Interviewer: The starting design is an 84-residue minibinder against a MIF4G domain-containing protein from Amphimedon queenslandica, possibly just one domain of it.

Target sequence: STTTSSSSNVVHEPTALSTGGAIAPSSSGSDETIPVPTKKRREGGFDIKTAKQKIKQVMNENHSDFADILESSLKEIANKLFEAKIITRQVQKSPTYDAIASSFLAIMNLLDSKSDLEKHCVKYLEALSSVGGPIEFAANFLREKLTTALEGALQFELSVK

Starting binder: LEFLKNLSKEKRKEIRKFLRFFKKKMKEYAKKHGLSFEETVSVYAEILKSVLESFLDEEELKEYKREVEGFSDEEQEKLFFSLA

The two are predicted to dock like this:
């Protein structure tokens, strides 16, 4: 993706590292004079807390669409995710998309480095892509949404697209 | 086309589900990047075709290919979107 892309029709993206047009609604009445909405970058240029928040937001925004498209293939998806160590045997035996998404996010929340977070996302995307068909397309779409939301801060190296 | 009428109701439902997902996501992408829907679909055309064919068994795929013999890629894409 491009951090300076021609997404110029999305006017609010250039103003913050958070979601573009989202001016923190909780601060709209009390903290408008304080530059709190611009999150400070950590030394080294990667803010893992913000990255996790953006990943969670993308997953949540697309939850119902993914639940629908993955529904008929949940068994194969769960097998691949178990092999990737993203879900437990219990989830593998009785898979739901809710449990799969929750498992992905739960592991993500335990990770404390850029490299581990990136690998976790790649493992998830690769597991979905290995199913093929409509699931591979959904994985490609998710990869693109994540890359865009993270403004290229993570690299998802797989042969999907 | 007779091919479409001969698909099982279950297969047609799954194909429509995928096409609605695909169409929705391509419209979001096109709007975000200032592209036309057609330009966006063209980028994903090979994937779209591959996924749609993955719903078909060997016999259904042969019938599909017979019915679309001579169709341009654009015509085949329009045919599939008529299912959604």
């Amino acid at each position: 993706s491009t951090t300076t892309s021609s997404s110029s029709n999305v006017v609010h993206e250039p103003t913050a590292l958070s979601t573009g047009g989202a001016i923190a609604p909780s601060s709209s009445g009390s903290d408008e004079t304080i530059p709190v909405p611009t999150k400070k970058r950590r030394e080294g240029g990667f803010d893992i807390k913000t990255a996790k928040q953006k990943i969670k937001q993308v997953m949540n925004e697309n939850h119902s669409d993914f639940a629908d498209i993955l529904e008929s293939s949940l068994k194969e998806i769960a097998n691949k995710l178990f092999e990737a160590k993203i879900i437990t045997r219990q989830v593998q035996k009785s898979p739901t998309y809710d449990a799969i998404a929750s498992s992905f996010l739960a592991i993500m929340n335990l990770l404390d480095s850029k490299s581990d977070l990136e690998k976790h996302c790649v493992k998830y995307l690769e597991a979905l892509s290995s199913v093929g068909g409509p699931i591979e397309f959904a994985a490609n779409f998710l990869r693109e949404k994540l890359t865009t939301a993270l403004e290229g801060a993570l690299q998802f190296e797989l042969s999907v697209k | 086309l007779e091919f479409l009428k001969n698909l099982s109701k279950e297969k047609r439902k799954e194909i429509r589900k995928f096409l609605r997902f695909f169409k929705k996501k391509m419209k979001e992408y096109a709007k975000k990047h200032g592209l036309s829907f057609e330009e966006t679909v063209s980028v994903y055309a090979e994937i779209l075709k591959s996924v749609l064919e993955s719903f078909l068994d060997e016999e259904e795929l042969k019938e599909y290919k017979r019915e679309v013999e001579g169709f341009s890629d654009e015509e085949q894409e329009k045919l599939f979107f008529s299912l959604a």

How does it sit?

Designer: Its second and third helices lie against a mostly helical site. The binder's Phe18, Phe21, Phe22, Met26, Ile47, Val51 and Phe55 cover a hydrophobic patch built around the target's Ile69, Pro134 and Phe137. Alongside, binder Lys17 pairs with target Glu71, and binder Lys24 and Lys25 with target Asp65. All structures here are computed, and every change in binding is a model's prediction rather than a measurement.

Interviewer: How would you categorise the binder mutation Phe18 to Leu?

Designer: Affinity-reducing, by prediction. Phe18 rests against the target's Ile69, Pro134 and Phe137, and with leucine the model cannot place the binder reliably. The smaller side chain probably fails to span that patch.

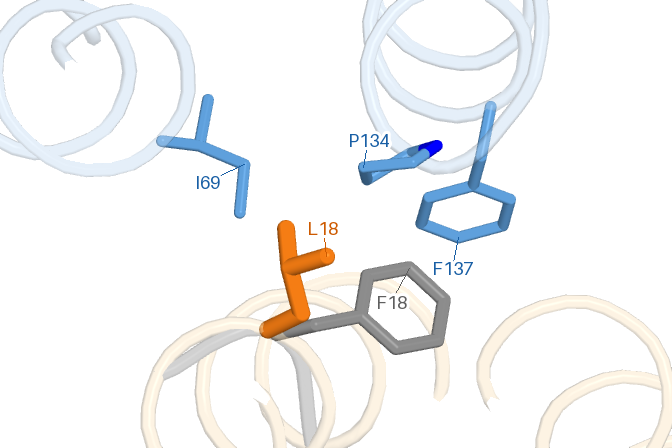
Phe18 to Leu, overlaid on the earlier pose near target Ile69, Pro134 and Phe137, with the old side chain gray, the new one orange and target residues blue. In every panel, a dashed line is a polar contact in that particular model; only those that persist from model to model count as bonds in the text.

Interviewer: Is the binder improved by Lys25 to Ala?

Designer: It appears so, with a large predicted gain. Lysine hydrogen-bonds to the target's Asn62, forms a salt bridge with Asp65 and touches Phe141. Alanine gives up the polar contacts and nestles against Phe137 and Phe141. Binder Phe21 now reaches Phe141 too, and binder Lys32 hydrogen-bonds to target Thr148. A small nonpolar residue seemingly lets the helix settle against those rings. This variant becomes the incumbent, the design to beat.

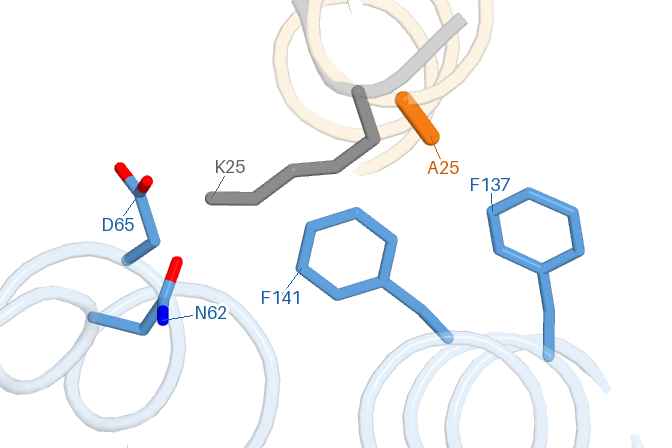
Lys25 to Ala, with target Asn62, Asp65, Phe137 and Phe141.

Interviewer: What does Val51 to Gly do to affinity?

Designer: It sharply reduces predicted affinity. Valine sits against the target's Gly133 and Pro134, and without it no dependable binding pose emerges. Glycine offers no side chain to fill that space and may also loosen the helix.

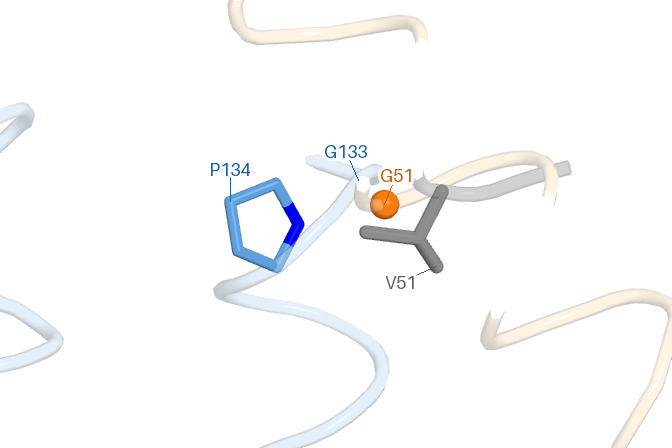
Val51 to Gly, with target Gly133 and Pro134.

Interviewer: Where does Phe21 to Gln fall?

Designer: Strongly affinity-reducing, in the model. In the incumbent, this ring lies among the target's Asp65, Phe66, Ile69, Phe137, Ala138 and Phe141. Glutamine leaves the binder's placement uncertain, presumably because a polar amide is a poor substitute in such a greasy pocket.

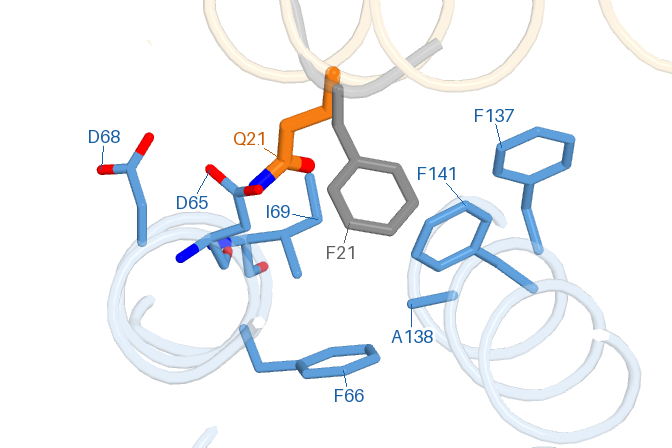
Phe21 to Gln, overlaid on the earlier pose among target Asp65, Phe66, Asp68, Ile69, Phe137, Ala138 and Phe141.

Interviewer: Does Phe55 to Met improve the binder?

Designer: It appears to; predicted binding strengthens. Both residues touch the target's Pro134, so the contacts alone don't explain it. Flexible methionine may fit around the proline better than a rigid ring. It joins Ala25 in the incumbent.

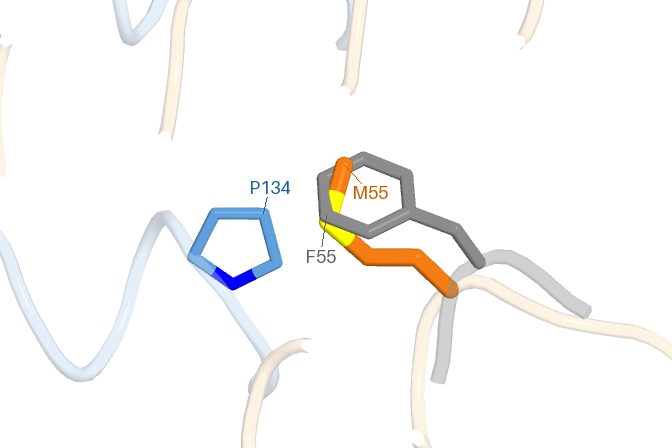
Phe55 to Met, with target Pro134.

Interviewer: What happens to affinity with Tyr29 to Lys?

Designer: The prediction hardly moves. Tyr29 has no consistent target contact in this incumbent. Lysine adds a salt bridge to the target's Glu144, while binder Tyr44 loses touch with target Phe137. The changes may offset each other, or an exposed charge pair may be worth little. Tyrosine stays.

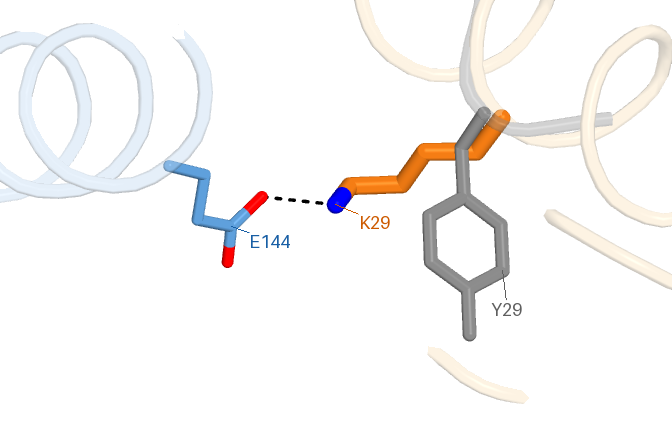
Tyr29 to Lys, with target Glu144.

Interviewer: How would you classify Phe22 to Leu?

Designer: Affinity-reducing, as modelled. Leucine still meets the target's Phe137, and binder Lys32 gains a salt bridge to target Glu144. I infer that ring-against-ring packing is worth more here than the added charge pair.

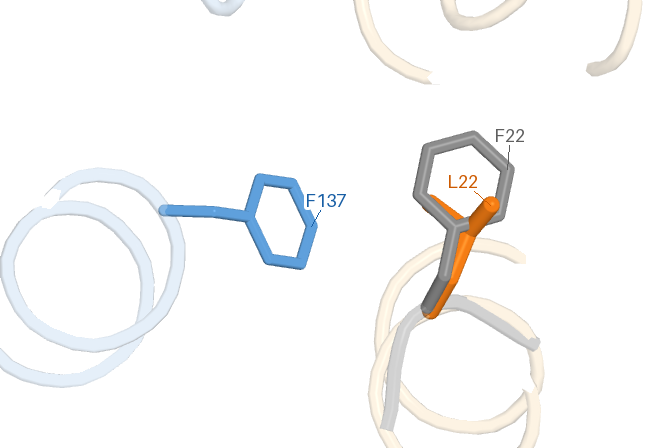
Phe22 to Leu beside target Phe137, with the old binder overlaid on the new pose.

Interviewer: Is Ile47 to Glu an improvement?

Designer: It appears so, in the prediction. Glutamate lies against the target's Phe137 as isoleucine does, while binder Tyr44 loses its contact with that ring. Nothing there clearly explains the gain. Perhaps glutamate's methylenes provide the packing while its charge faces water. The incumbent now carries Ala25, Glu47 and Met55.

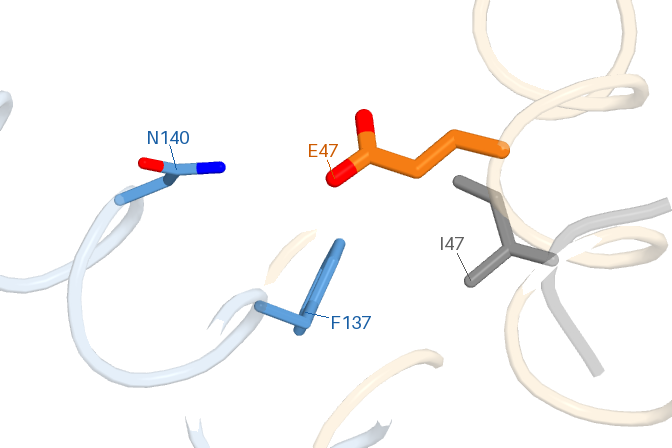
Ile47 to Glu, with target Phe137 and Asn140.

Interviewer: On this incumbent, what does Val51 to Gly do?

Designer: It reduces predicted affinity, though less severely than before. Glycine only grazes the target's Gly133 and Pro134, where valine makes solid contact. Binder Met26 picks up target Phe137, but Glu47 loses it. Both backgrounds seem to need valine's bulk.

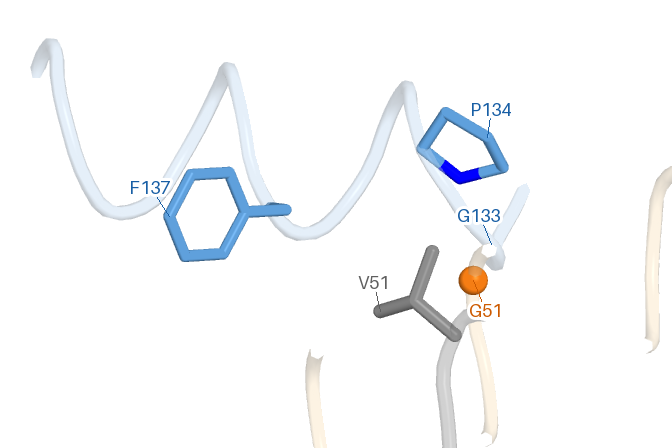
Val51 to Gly, with target Gly133, Pro134 and Phe137.

Interviewer: Which category fits Ser82 to Ala?

Designer: Affinity-reducing, computationally. The position is in the binder's fifth helix, and neither residue makes lasting contact with the target. The contacts offer no explanation.

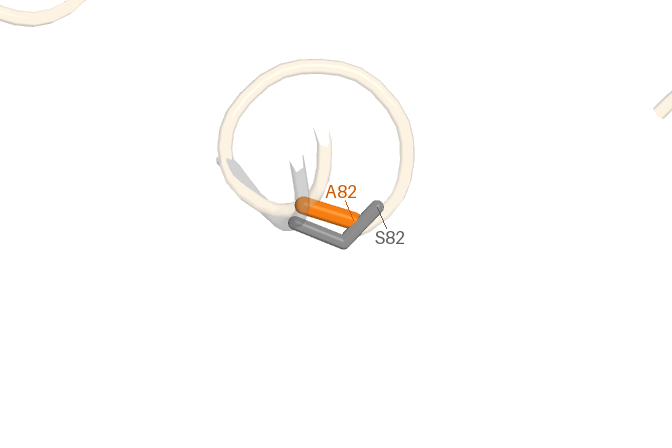
Ser82 to Ala, with no target residue near enough to draw.

Interviewer: Does Met55 to Ile help?

Designer: It appears not; modelled binding worsens. Isoleucine keeps the contact with the target's Pro134. Binder Tyr44 regains target Phe137, while binder Glu14 stops packing against target Ser72. A stiff, branched side chain may shift how the binder sits.

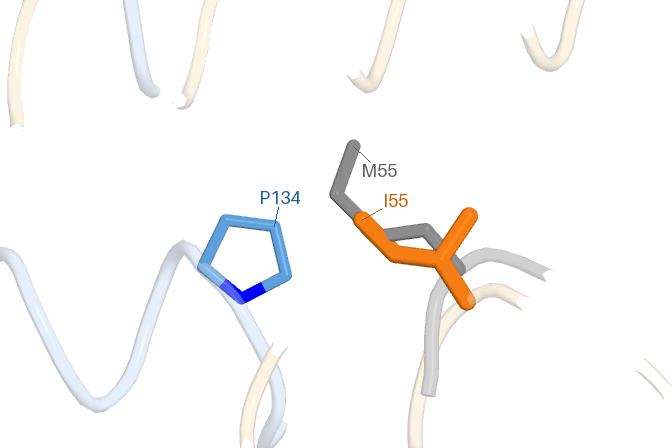
Met55 to Ile, with target Pro134.

Interviewer: How does Phe3 to Trp affect affinity?

Designer: It leaves predicted affinity about the same. Neither ring, in the binder's first helix, engages the target consistently, so the extra bulk probably has nothing to act on. Phe3 stays.

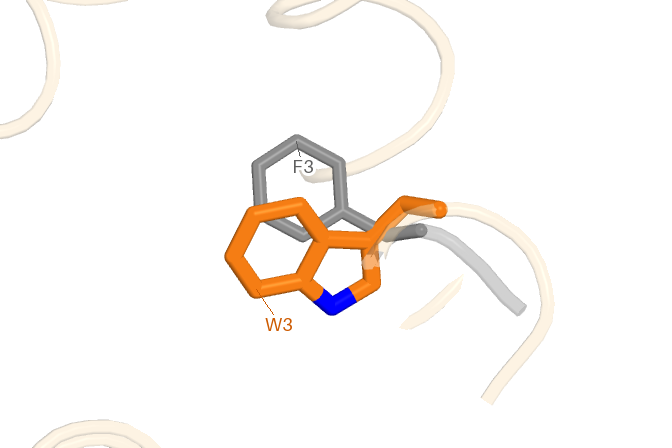
Phe3 to Trp, with no target residue within drawing range.

Interviewer: What is your category for Phe21 to Tyr?

Designer: Affinity-reducing, and the predicted loss is large. Tyrosine keeps the target's Asp65, Phe137 and Ala138 but loses Phe66, Ile69 and Phe141. Its hydroxyl probably stops the ring from seating fully. Together with the glutamine variant, that suggests a pocket intolerant of polar groups.

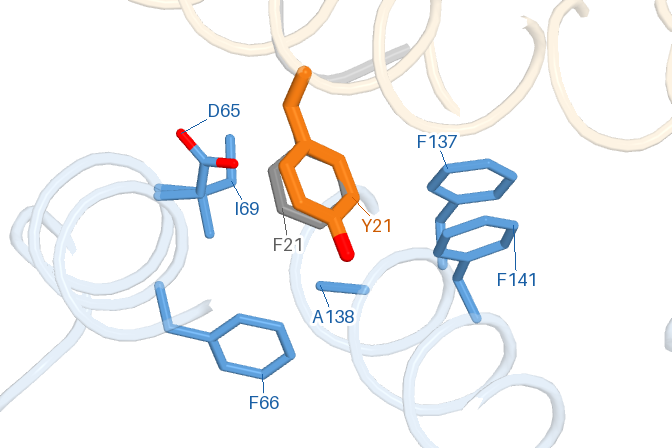
Phe21 to Tyr, with target Asp65, Phe66, Ile69, Phe137, Ala138 and Phe141.

Interviewer: Is the binder better with Lys24 to Arg?

Designer: It appears not; the prediction is essentially unchanged. Arginine preserves the packing and salt bridge with the target's Asp65 and adds a hydrogen bond to Asn62. However, it comes near the target's positive Lys145, and binder Glu14 loses its packing against target Ser72. These effects may cancel, and lysine stays.

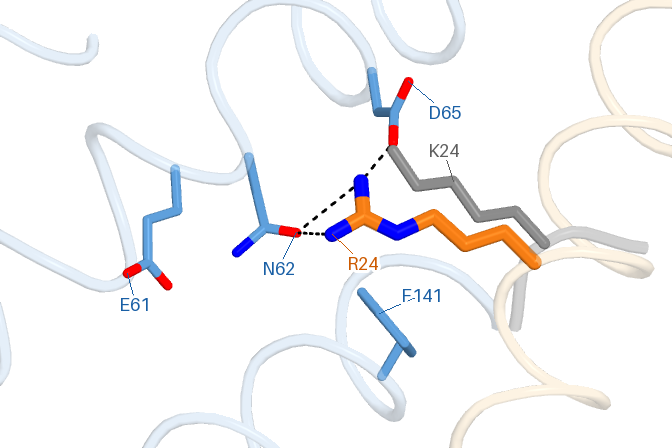
Lys24 to Arg, with target Glu61, Asn62, Asp65 and Phe141.

Interviewer: What does Met55 to Leu do to affinity?

Designer: It lowers the computed affinity. Leucine also touches the target's Pro134, so the contacts don't distinguish them. With phenylalanine, isoleucine and leucine all behind methionine, my inference is that a slender, unbranched chain fits best.

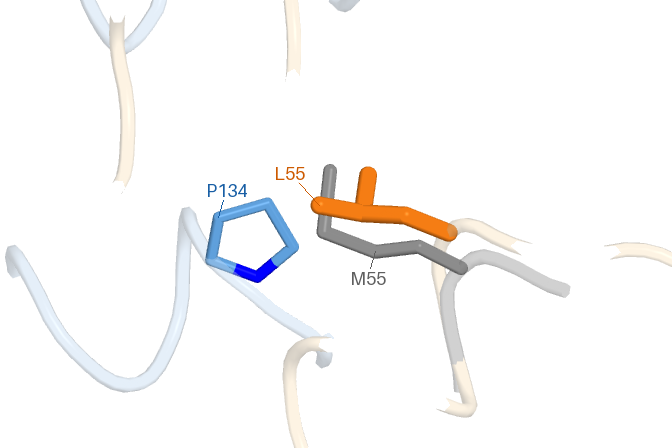
Met55 to Leu, with target Pro134.

Interviewer: How do you categorise Lys17 to Tyr?

Designer: Heavily affinity-reducing, by prediction. Tyrosine still leans on the target's Asp68 but cannot form lysine's salt bridge to Glu71. Binder Lys13 takes up that pairing, while binder Lys24 gains a hydrogen bond to target Asn62 and loses its packing on Asp65. This acidic edge seems to need the positive charge at position 17 itself.

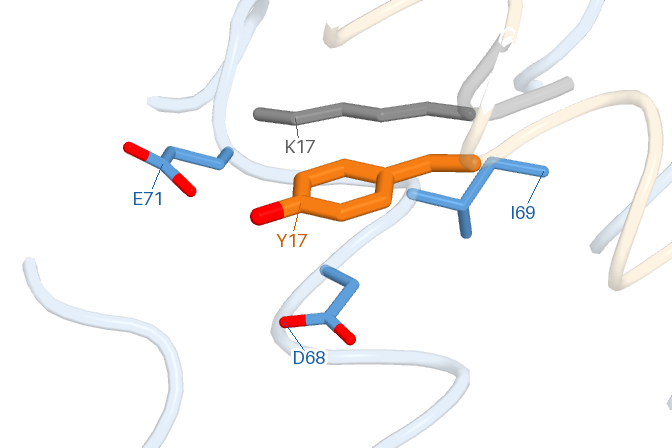
Lys17 to Tyr, with target Asp68, Ile69 and Glu71.

Interviewer: Which design comes out best overall?

Designer: The incumbent with Lys25 to Ala, Phe55 to Met and Ile47 to Glu. It is predicted to bind far better than the start, with a confidently modelled interface.

Its sequence is: LEFLKNLSKEKRKEIRKFLRFFKKAMKEYAKKHGLSFEETVSVYAEELKSVLESMLDEEELKEYKREVEGFSDEEQEKLFFSLA

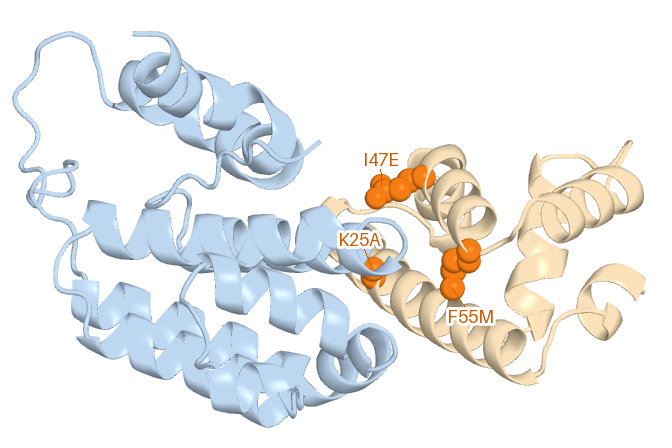
The final complex, with the target pale blue, the binder pale orange and the side chains that differ from the start as orange spheres.

Interviewer: So what does this target want from a binder?

Designer: The predictions favor a close-fitting hydrophobic centre. That means phenylalanine at binder position 21, in the pocket lined by the target's Phe66, Ile69, Phe137, Ala138 and Phe141, and at 18 and 22 against Phe137. They favor small alanine at 25 beside the target's rings, valine at 51 over Gly133 and Pro134, and flexible methionine at 55. Glutamate is preferred to isoleucine at 47, for unclear reasons.

Along the acidic edge, they favor lysine at 17 for the target's Glu71, and either lysine or arginine at 24 for Asp65. In the final model, binder Arg20 also pairs with target Asp68, and binder Glu28 with target Lys145, though neither position is varied.

They argue against polar groups at 21, shrinking 18, 22 or 51, a ring or branched chain at 55, and tyrosine at 17. An extra salt bridge is no guarantee of a gain: the largest predicted improvement comes from giving one up at position 25.